Minibinder replacements against a Nonlabens DUF2147 protein

The starting design is a 68-residue minibinder that lays its third helix across the strands of its target, a DUF2147 domain-containing protein from Nonlabens. All structures and binding outcomes here are computed, and none is measured.

Target sequence: MKKFLLLLIAIPFLSLTTINDRDQFIGKWIDEKEKGFIEFDKEGYVMLGSLDDPYGGKDFVINGKRVSMTYQIFEETTPIQLDIILTEFESGKQKKMLCIAQFISDDKMRLQMDVTGNRPTEFNEEKQVYFNREL

Starting design: MSINEEIKKLAEKIKKRFPKDDPLAKELLDVAEEYLEENDDDDDDDIEGIFLIIMLTFLMFLEARKKQ

In silico complex, binder last:
């Protein structure tokens, strides 16, 4: 009986270990020359920019406007789809950057951004950017 | 500095730091140019301009993506 109860408890934990392209994004990622970064948090906020001059997060001001920057992951596609979403608090207006991503390892990923409103469907060697996880 | 002036300043920095045929830089600069043509001065759709300021700034710091 005790063995059986331990099995029942362990089953939920095993389900929770279905990692997790989504969980794998969480953390701070530095580009190969260590000049820029992107950081994803557990609450769905994203920060990016230079290490000294970041943008993003839950609540920030740029050019007199209060904004937030969030992300959404769509894992059911290959490559993984990533949306980076800027929202202005006062108006509720949004702008999205439609990206694709791929993990090379737990600590390395590539990202391809598109600012024209068309999500990339495959990586282009001339447009993709590699990031390493900051320890 | 206005949104449009900041976008122009960032676009000039990108032109100076990246190869003229860099596809990501070219795409971002093309979008910025279109925005500036459609938005004569500090217009009422600030979210597009703010987005461009963020992305132009981010692109400058990703110059390490160049293989050379």
């Amino acid at each position: 009986m005790k063995k059986f109860l331990l099995l029942l408890i362990a089953i939920p934990f095993l389900s929770l270990t279905t990692i997790n392209d989504r969980d794998q994004f969480i953390g701070k990622w530095i580009d190969e020359k260590e000049k820029g970064f992107i950081e994803f948090d557990k609450e769905g906020y994203v920060m990016l920019g230079s290490l000294d001059d970041p943008y993003g997060g839950k609540d920030f001001v740029i050019n007199g406007k209060r904004v937030s920057m969030t992300y959404q992951i769509f894992e059911e596609t290959t490559p993984i789809q990533l949306d980076i979403i800027l929202t202005e608090f006062e108006s509720g207006k949004q702008k999205k950057m439609l990206c694709i991503a791929q993990f090379i390892s737990d600590d390395k990923m590539r990202l391809q951004m598109d600012v024209t409103g068309n999500r990339p469907t495959e990586f282009n060697e001339e447009k993709q950017v590699y990031f390493n996880r900051e320890l | 500095m206005s949104i449009n002036e900041e976008i122009k300043k960032l676009a000039e920095k990108i032109k100076k730091r990246f190869p003229k045929d860099d596809p990501l830089a070219k795409e971002l600069l093309d979008v910025a140019e279109e925005y500036l043509e459609e938005n004569d001065d500090d217009d009422d759709d600030d979210i597009e301009g703010i987005f461009l300021i963020i992305m132009l700034t981010f692109l400058m710091f990703l110059e390490a993506r160049k293989k050379q």

Along that helix, binder residues 47 to 62 present a largely hydrophobic face to target residues including Tyr55, Ile62, Leu86, Met97 and Met113. The second helix meets target loops around Val115 and Lys127. Below, target residues are always marked as such, and all others belong to the binder. Each design is made from, and compared with, the best so far, called the working design.

1. Would p.Glu27Tyr/p.Asp45Tyr be considered an affinity-maturing change? No, it erodes predicted affinity. Tyr27 hydrogen-bonds to target Asp114 and the Val115 backbone, but gives up the glutamate's salt bridge with target Lys127. Tyr45 reaches target Lys65 from a loop position that had no steady contact. The lost charge pair may matter, though this design cannot separate the replacements.

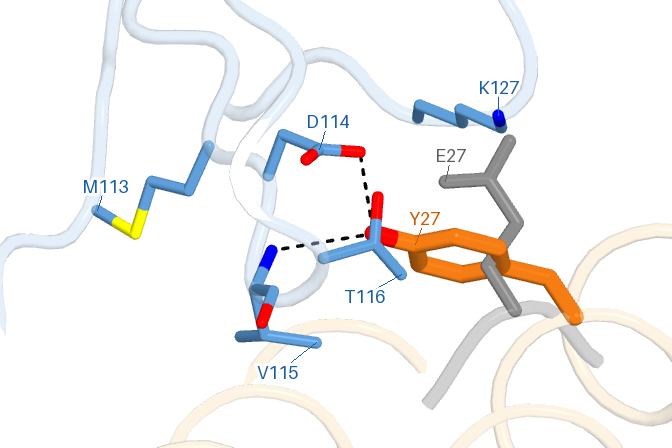
p.Glu27Tyr near target Asp114, Val115 and Lys127, with the old side chain gray, the new one orange and target residues blue. The close-ups each come from a single predicted structure, whose polar contacts are dashed; a bond that most other predictions lack is treated as absent in the text.

2. Claim: p.Ile47Val/p.Ile50Val and the working design bind about equally. True or false? True, they are predicted to be about equal. Both valines keep hold of target Leu86; Val47 adds target Gln94, while Val50 loses target Lys65. Slightly smaller branched side chains apparently cover this patch adequately. The working design is unchanged.

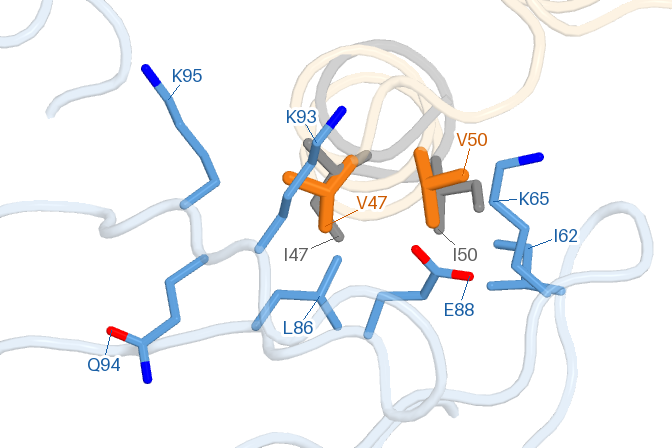
p.Ile47Val/p.Ile50Val with target Ile62, Leu86 and Lys93.

3. Does p.Phe58Ala/p.Phe61Tyr damage binding? It does; predicted binding suffers. Phe58 rests against target Phe37, Leu48, Gly49 and Met113, whereas alanine only grazes target Leu48. Tyr61 keeps target Ser50 but loses target Gly49. An emptied hydrophobic pocket is the likelier cause, though neither replacement is tested alone.

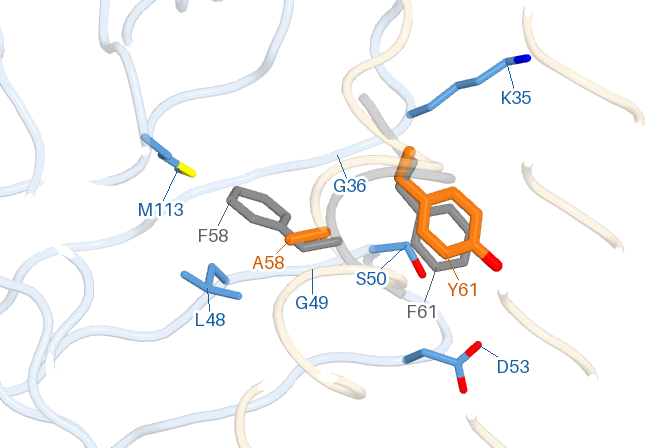
p.Phe58Ala/p.Phe61Tyr with target Leu48, Ser50 and Met113.

4. Would p.Asp45Ser/p.Ile53Ser mature affinity? No, predicted affinity stays roughly flat. Ser45 gains a hydrogen bond to target Asn63, while Ser53 almost loses the isoleucine's contact with target Ile62. These effects may cancel, or both may be minor. Neither replacement is kept.

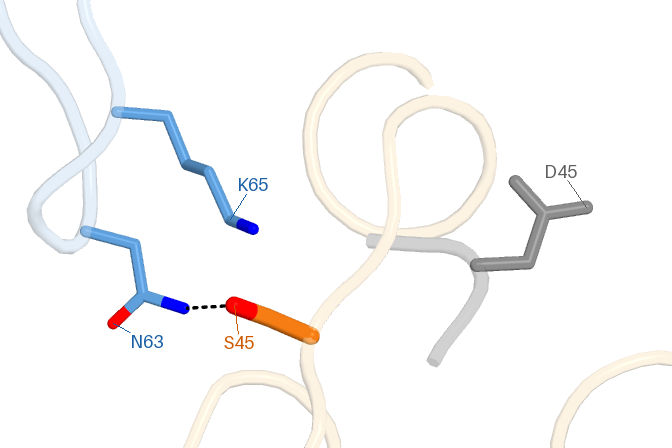
p.Asp45Ser near target Asn63 and Lys65, with the old binder laid onto the new pose.

5. Claim: p.Ile47Tyr binds about as well as the working design. True or false? False; it is predicted to bind worse. The tyrosine lies along target Lys93, Gln94 and Lys95 and leaves target Leu86, as does Ile50. Since valine is tolerated here, the site seems to suit a compact aliphatic group better than a large ring.

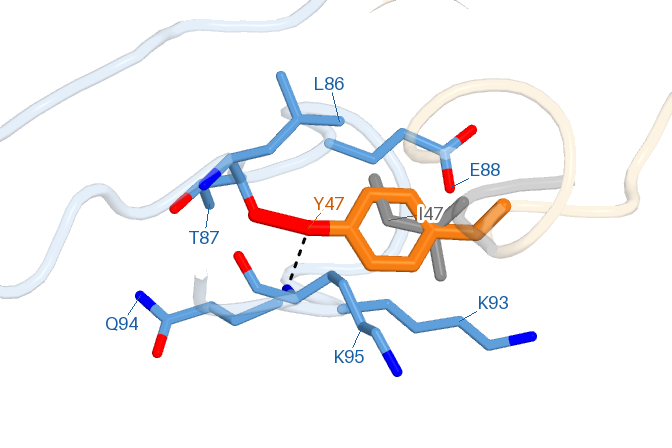
p.Ile47Tyr with target Leu86, Lys93, Gln94 and Lys95.

6. Does p.Met55Leu/p.Phe61Tyr harm binding? It doesn't; modelled binding is stable, and the working design stands. Leucine takes over methionine's hydrophobic contact with target Met97, and Tyr61 again keeps only target Ser50. This tolerance of Tyr61 strengthens the suspicion that Ala58 causes the loss in design 3.

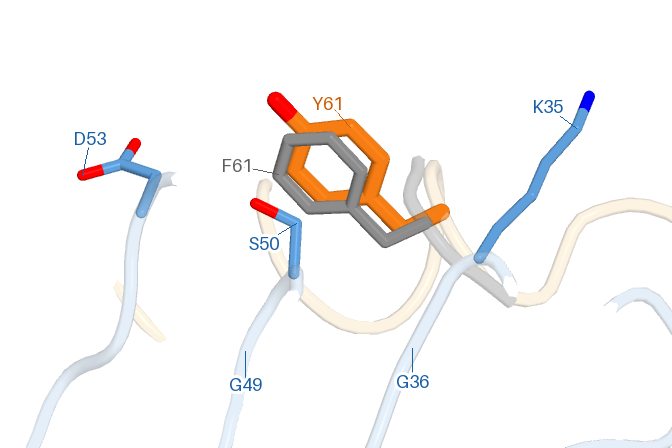
p.Phe61Tyr with target Gly49, Ser50 and Asp53.

7. Is p.Pro23Tyr/p.Met55Val an affinity-maturing change? No, computed affinity is about level. Tyr23 meets target Glu126 and Lys127 just as proline does, so its bulk finds no new partner. Val55 trades target Met97 for target Val115, one nonpolar contact for another. The pair is set aside.

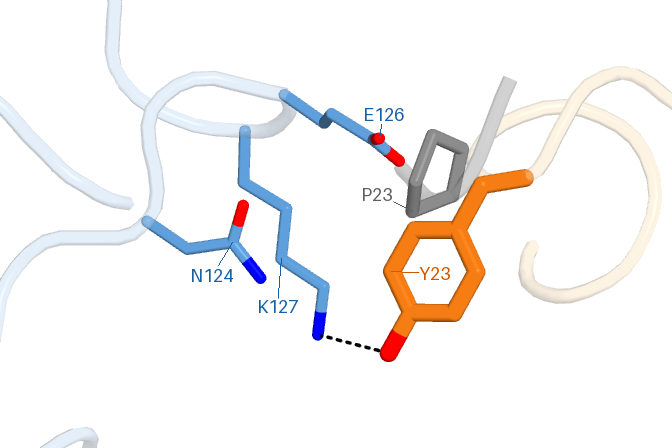
p.Pro23Tyr beside target Glu126 and Lys127.

8. Claim: p.Ala64Pro and the working design bind about equally. True or false? False; the variant is predicted to bind better. Ala64, just past the third helix, touches target Lys33, yet proline makes no steady contact, so direct packing there does not explain the gain. Proline may restrict the tail's backbone favorably; elsewhere, Glu27 gains a hydrogen bond to the backbone of target Val115. This becomes the working design.

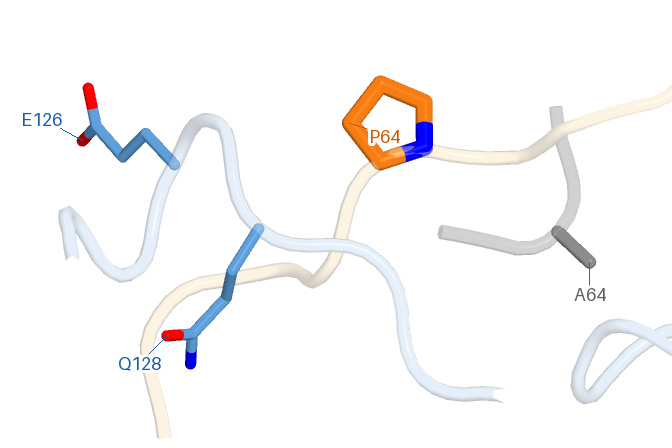
p.Ala64Pro near target Glu126 and Gln128, with the old binder laid onto the new pose.

9. Does p.Ile54Gln damage binding? It does; predicted binding weakens. Ile54 nestles among target Tyr55, Phe60, Ile62 and Leu86. Glutamine keeps only target Ile62 from that group and adds target Met69. A polar amide is probably poorly compensated for shedding water in such greasy surroundings.

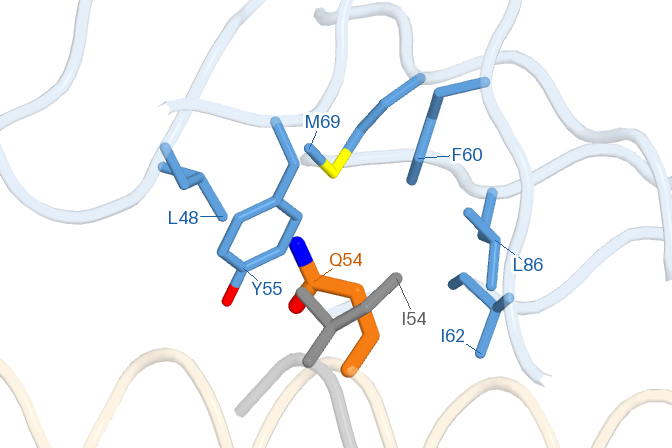
p.Ile54Gln among target Tyr55, Phe60, Ile62, Met69 and Leu86.

10. Would p.Arg65Val count as affinity maturation? No, it lowers predicted affinity. In the working design, Arg65 leans on target Gln128; valine merely brushes target Glu125, and Glu27 lets go of target Val115. A short, branched residue may sit awkwardly after the proline, but the contacts do not establish a cause.

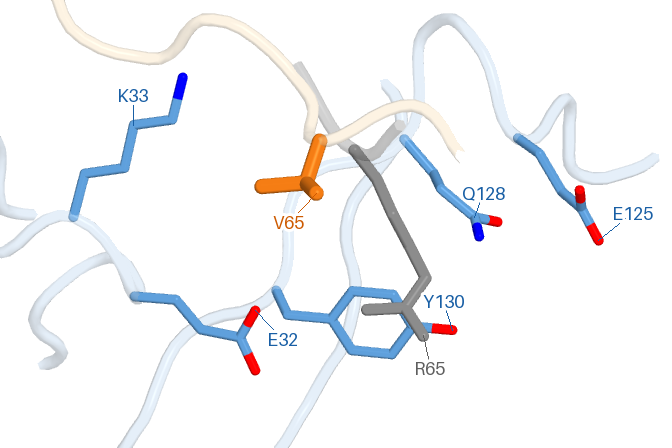
p.Arg65Val near target Glu125 and Gln128.

11. Claim: p.Ile53Gly/p.Phe58Tyr leaves binding about equal. True or false? False; predicted binding is far worse. Gly53 loses target Ile62, and the binder shifts. Tyr58 leaves target Leu48, Gly49 and Phe131, stays on target Met113 and hydrogen-bonds to the backbone of target Lys127. The pocket may reject a hydroxyl, and glycine may loosen the helix; either or both could be responsible.

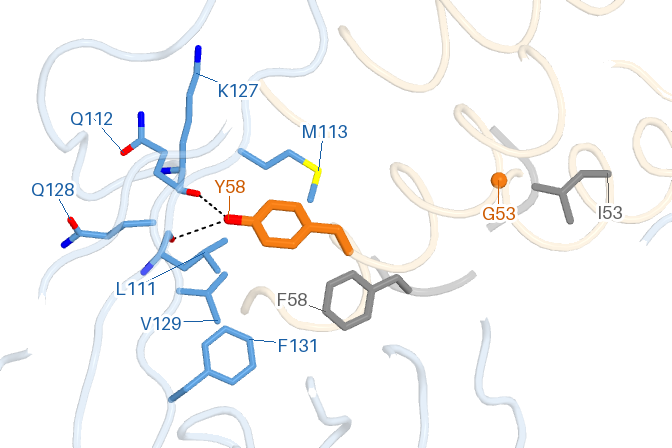
p.Ile53Gly/p.Phe58Tyr with target Met113, Lys127, Val129 and Phe131.

12. Does p.Leu24Trp/p.Leu62Lys hurt binding? It does; modelled binding declines. Lys62 abandons leucine's seat on target Asp31, Val129 and Phe131 for target Glu126 and Lys127. Trp24 presses on target Val115 and Lys127, where leucine hardly reached the target, and the binder moves. A charge on a largely nonpolar patch is a plausible cause, as is the added bulk.

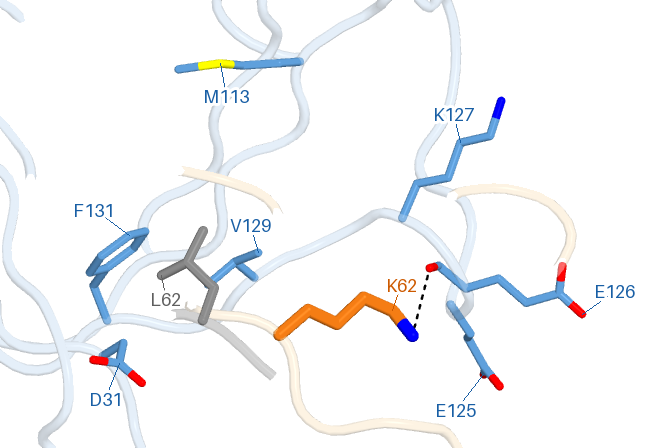
p.Leu62Lys with target Asp31, Glu126, Val129 and Phe131.

13. Would p.Arg65Phe/p.Lys67Arg mature affinity? No, predicted affinity hardly moves, and neither replacement is kept. Phe65 loses arginine's contact with target Gln128, and position 67 has no steady partner before or after. That lost contact alone is therefore unlikely to explain design 10.

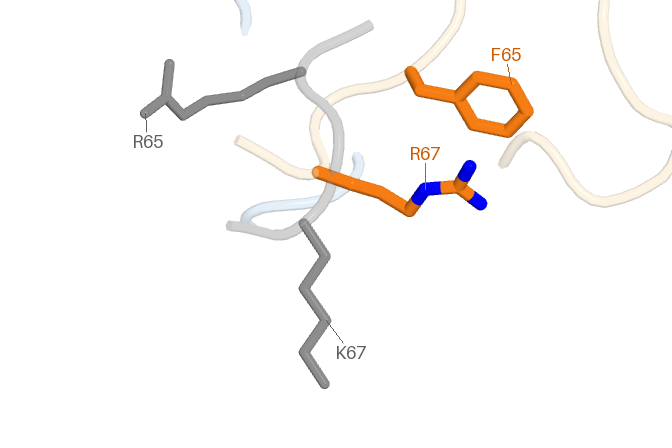
p.Arg65Phe/p.Lys67Arg, with the old binder laid onto the new pose and no target residue close enough to draw.

14. Claim: p.Asp45Tyr and the working design bind about equally. True or false? True, by prediction, so the working design stays. Asp45 now touches target Lys65, and tyrosine does the same. This tolerance points toward Tyr27 as the liability in design 1, although the background has since changed.

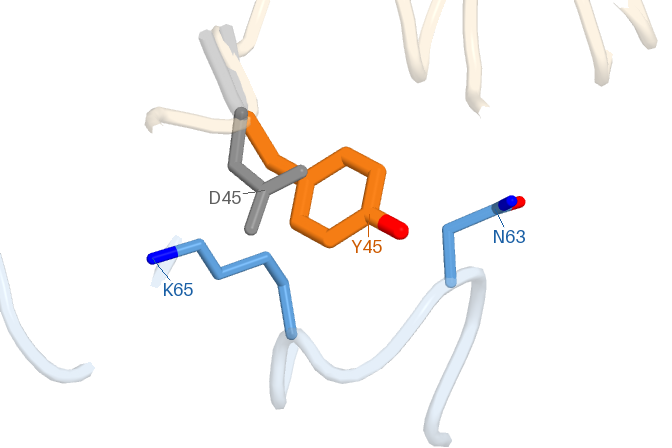
p.Asp45Tyr beside target Asn63 and Lys65.

15. Does p.Phe51Glu damage binding? It does; computed binding suffers. Glutamate still reaches target Lys95 and Met97, but loses the ring's contact with target Val115 and forms no salt bridge. The binder shifts, and Pro23 leaves target Glu126 and Lys127. The site appears to need nonpolar cover despite the nearby lysine.

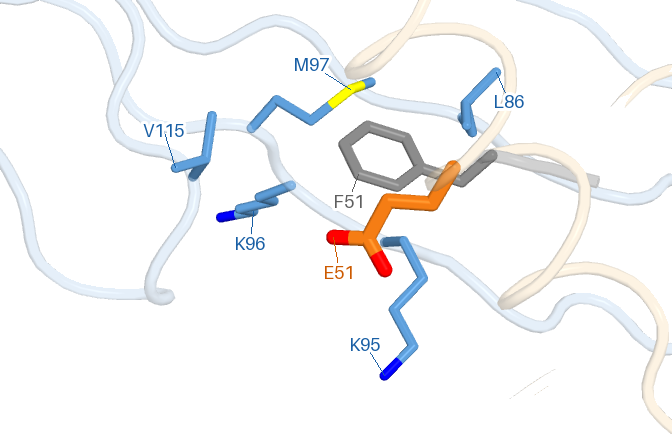
p.Phe51Glu with target Lys95, Met97 and Val115.

16. Would p.Phe61Tyr/p.Glu63Gly be considered affinity-maturing? Yes, it raises predicted affinity. Phe61 contacts target Lys35, Gly36 and Ser50; tyrosine lies on target Gly49 and Ser50 and hydrogen-bonds to target Asp53. Gly63 surrenders a salt bridge with target Lys33. Tyr61 makes no such hydrogen bond in designs 3 and 6, so Gly63 and Pro64 may help position it, but neither new replacement can be credited alone. Both enter the working design.

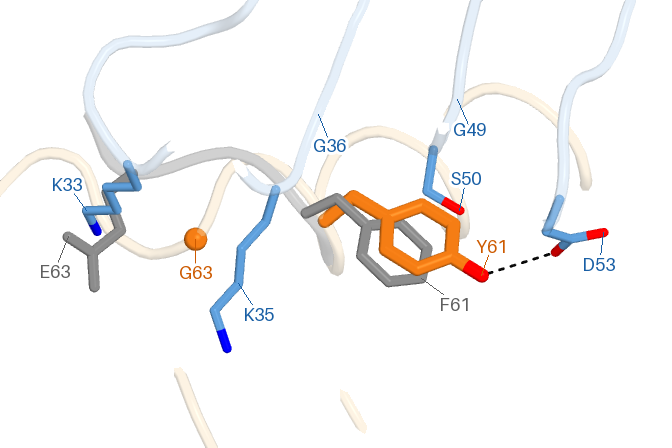
p.Phe61Tyr/p.Glu63Gly with target Lys33, Ser50 and Asp53.

17. Claim: p.Leu28Val binds about as well as the working design. True or false? True, the predictions are similar. Valine preserves leucine's contact with target Val115, which a smaller nonpolar group can evidently supply. Leu28 is retained.

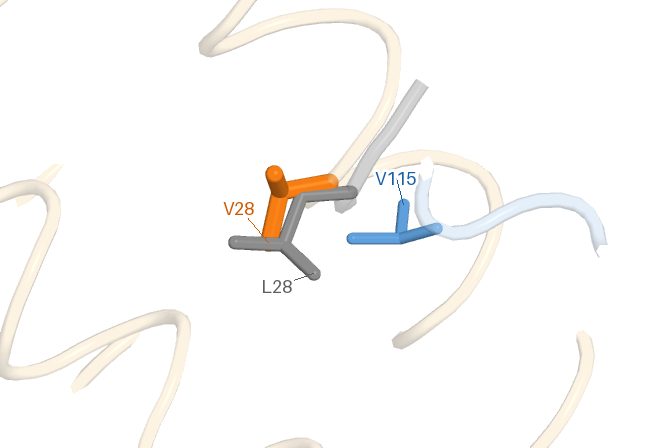
p.Leu28Val against target Val115.

18. Does p.Phe51Met impair binding? It doesn't; predicted binding holds steady. Methionine keeps target Lys95 and exchanges target Met97 and Val115 for target Leu86. Read alongside the glutamate result, this suggests that hydrophobicity matters more here than aromaticity. Phe51 stays.

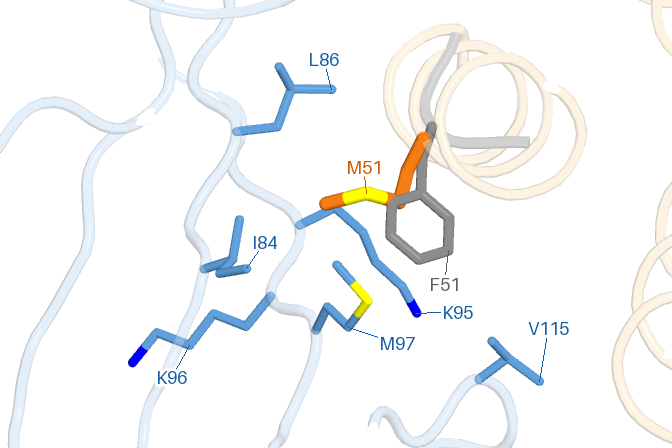
p.Phe51Met with target Leu86, Lys95, Met97 and Val115.

The best overall is design 16, which carries p.Phe61Tyr/p.Glu63Gly/p.Ala64Pro. It is predicted to bind far better than the starting design, with a confidently modelled interface.

Final design: MSINEEIKKLAEKIKKRFPKDDPLAKELLDVAEEYLEENDDDDDDDIEGIFLIIMLTFLMYLGPRKKQ

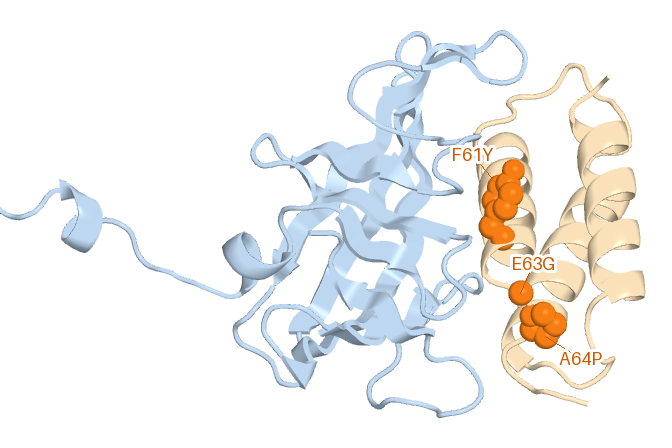
The final complex, with the target pale blue, the binder pale orange and side chains that differ from the start as orange spheres.

The predictions favor a continuous hydrophobic face on the third helix. That means compact aliphatic residues at 47 and 50 over target Leu86, phenylalanine or methionine at 51, and isoleucine at 54 amid target Tyr55, Phe60 and Ile62. On evidence from paired replacements, they also favor phenylalanine at 58 against target Leu48 and Met113, leucine at 62 on target Val129 and Phe131, and glutamate at 27 opposite target Lys127.

The predicted gains come at the helix's end, from Pro64 and from Tyr61 together with Gly63, where the tyrosine finds target Asp53. Positions 23, 28, 45 and 55 tolerate some variation. The predictions argue against a large ring at 47, a charge at 51, a polar amide at 54 and valine at 65. Less certainly, they discourage shrinking or hydroxylating Phe58, glycine at 53, tryptophan at 24 and lysine at 62.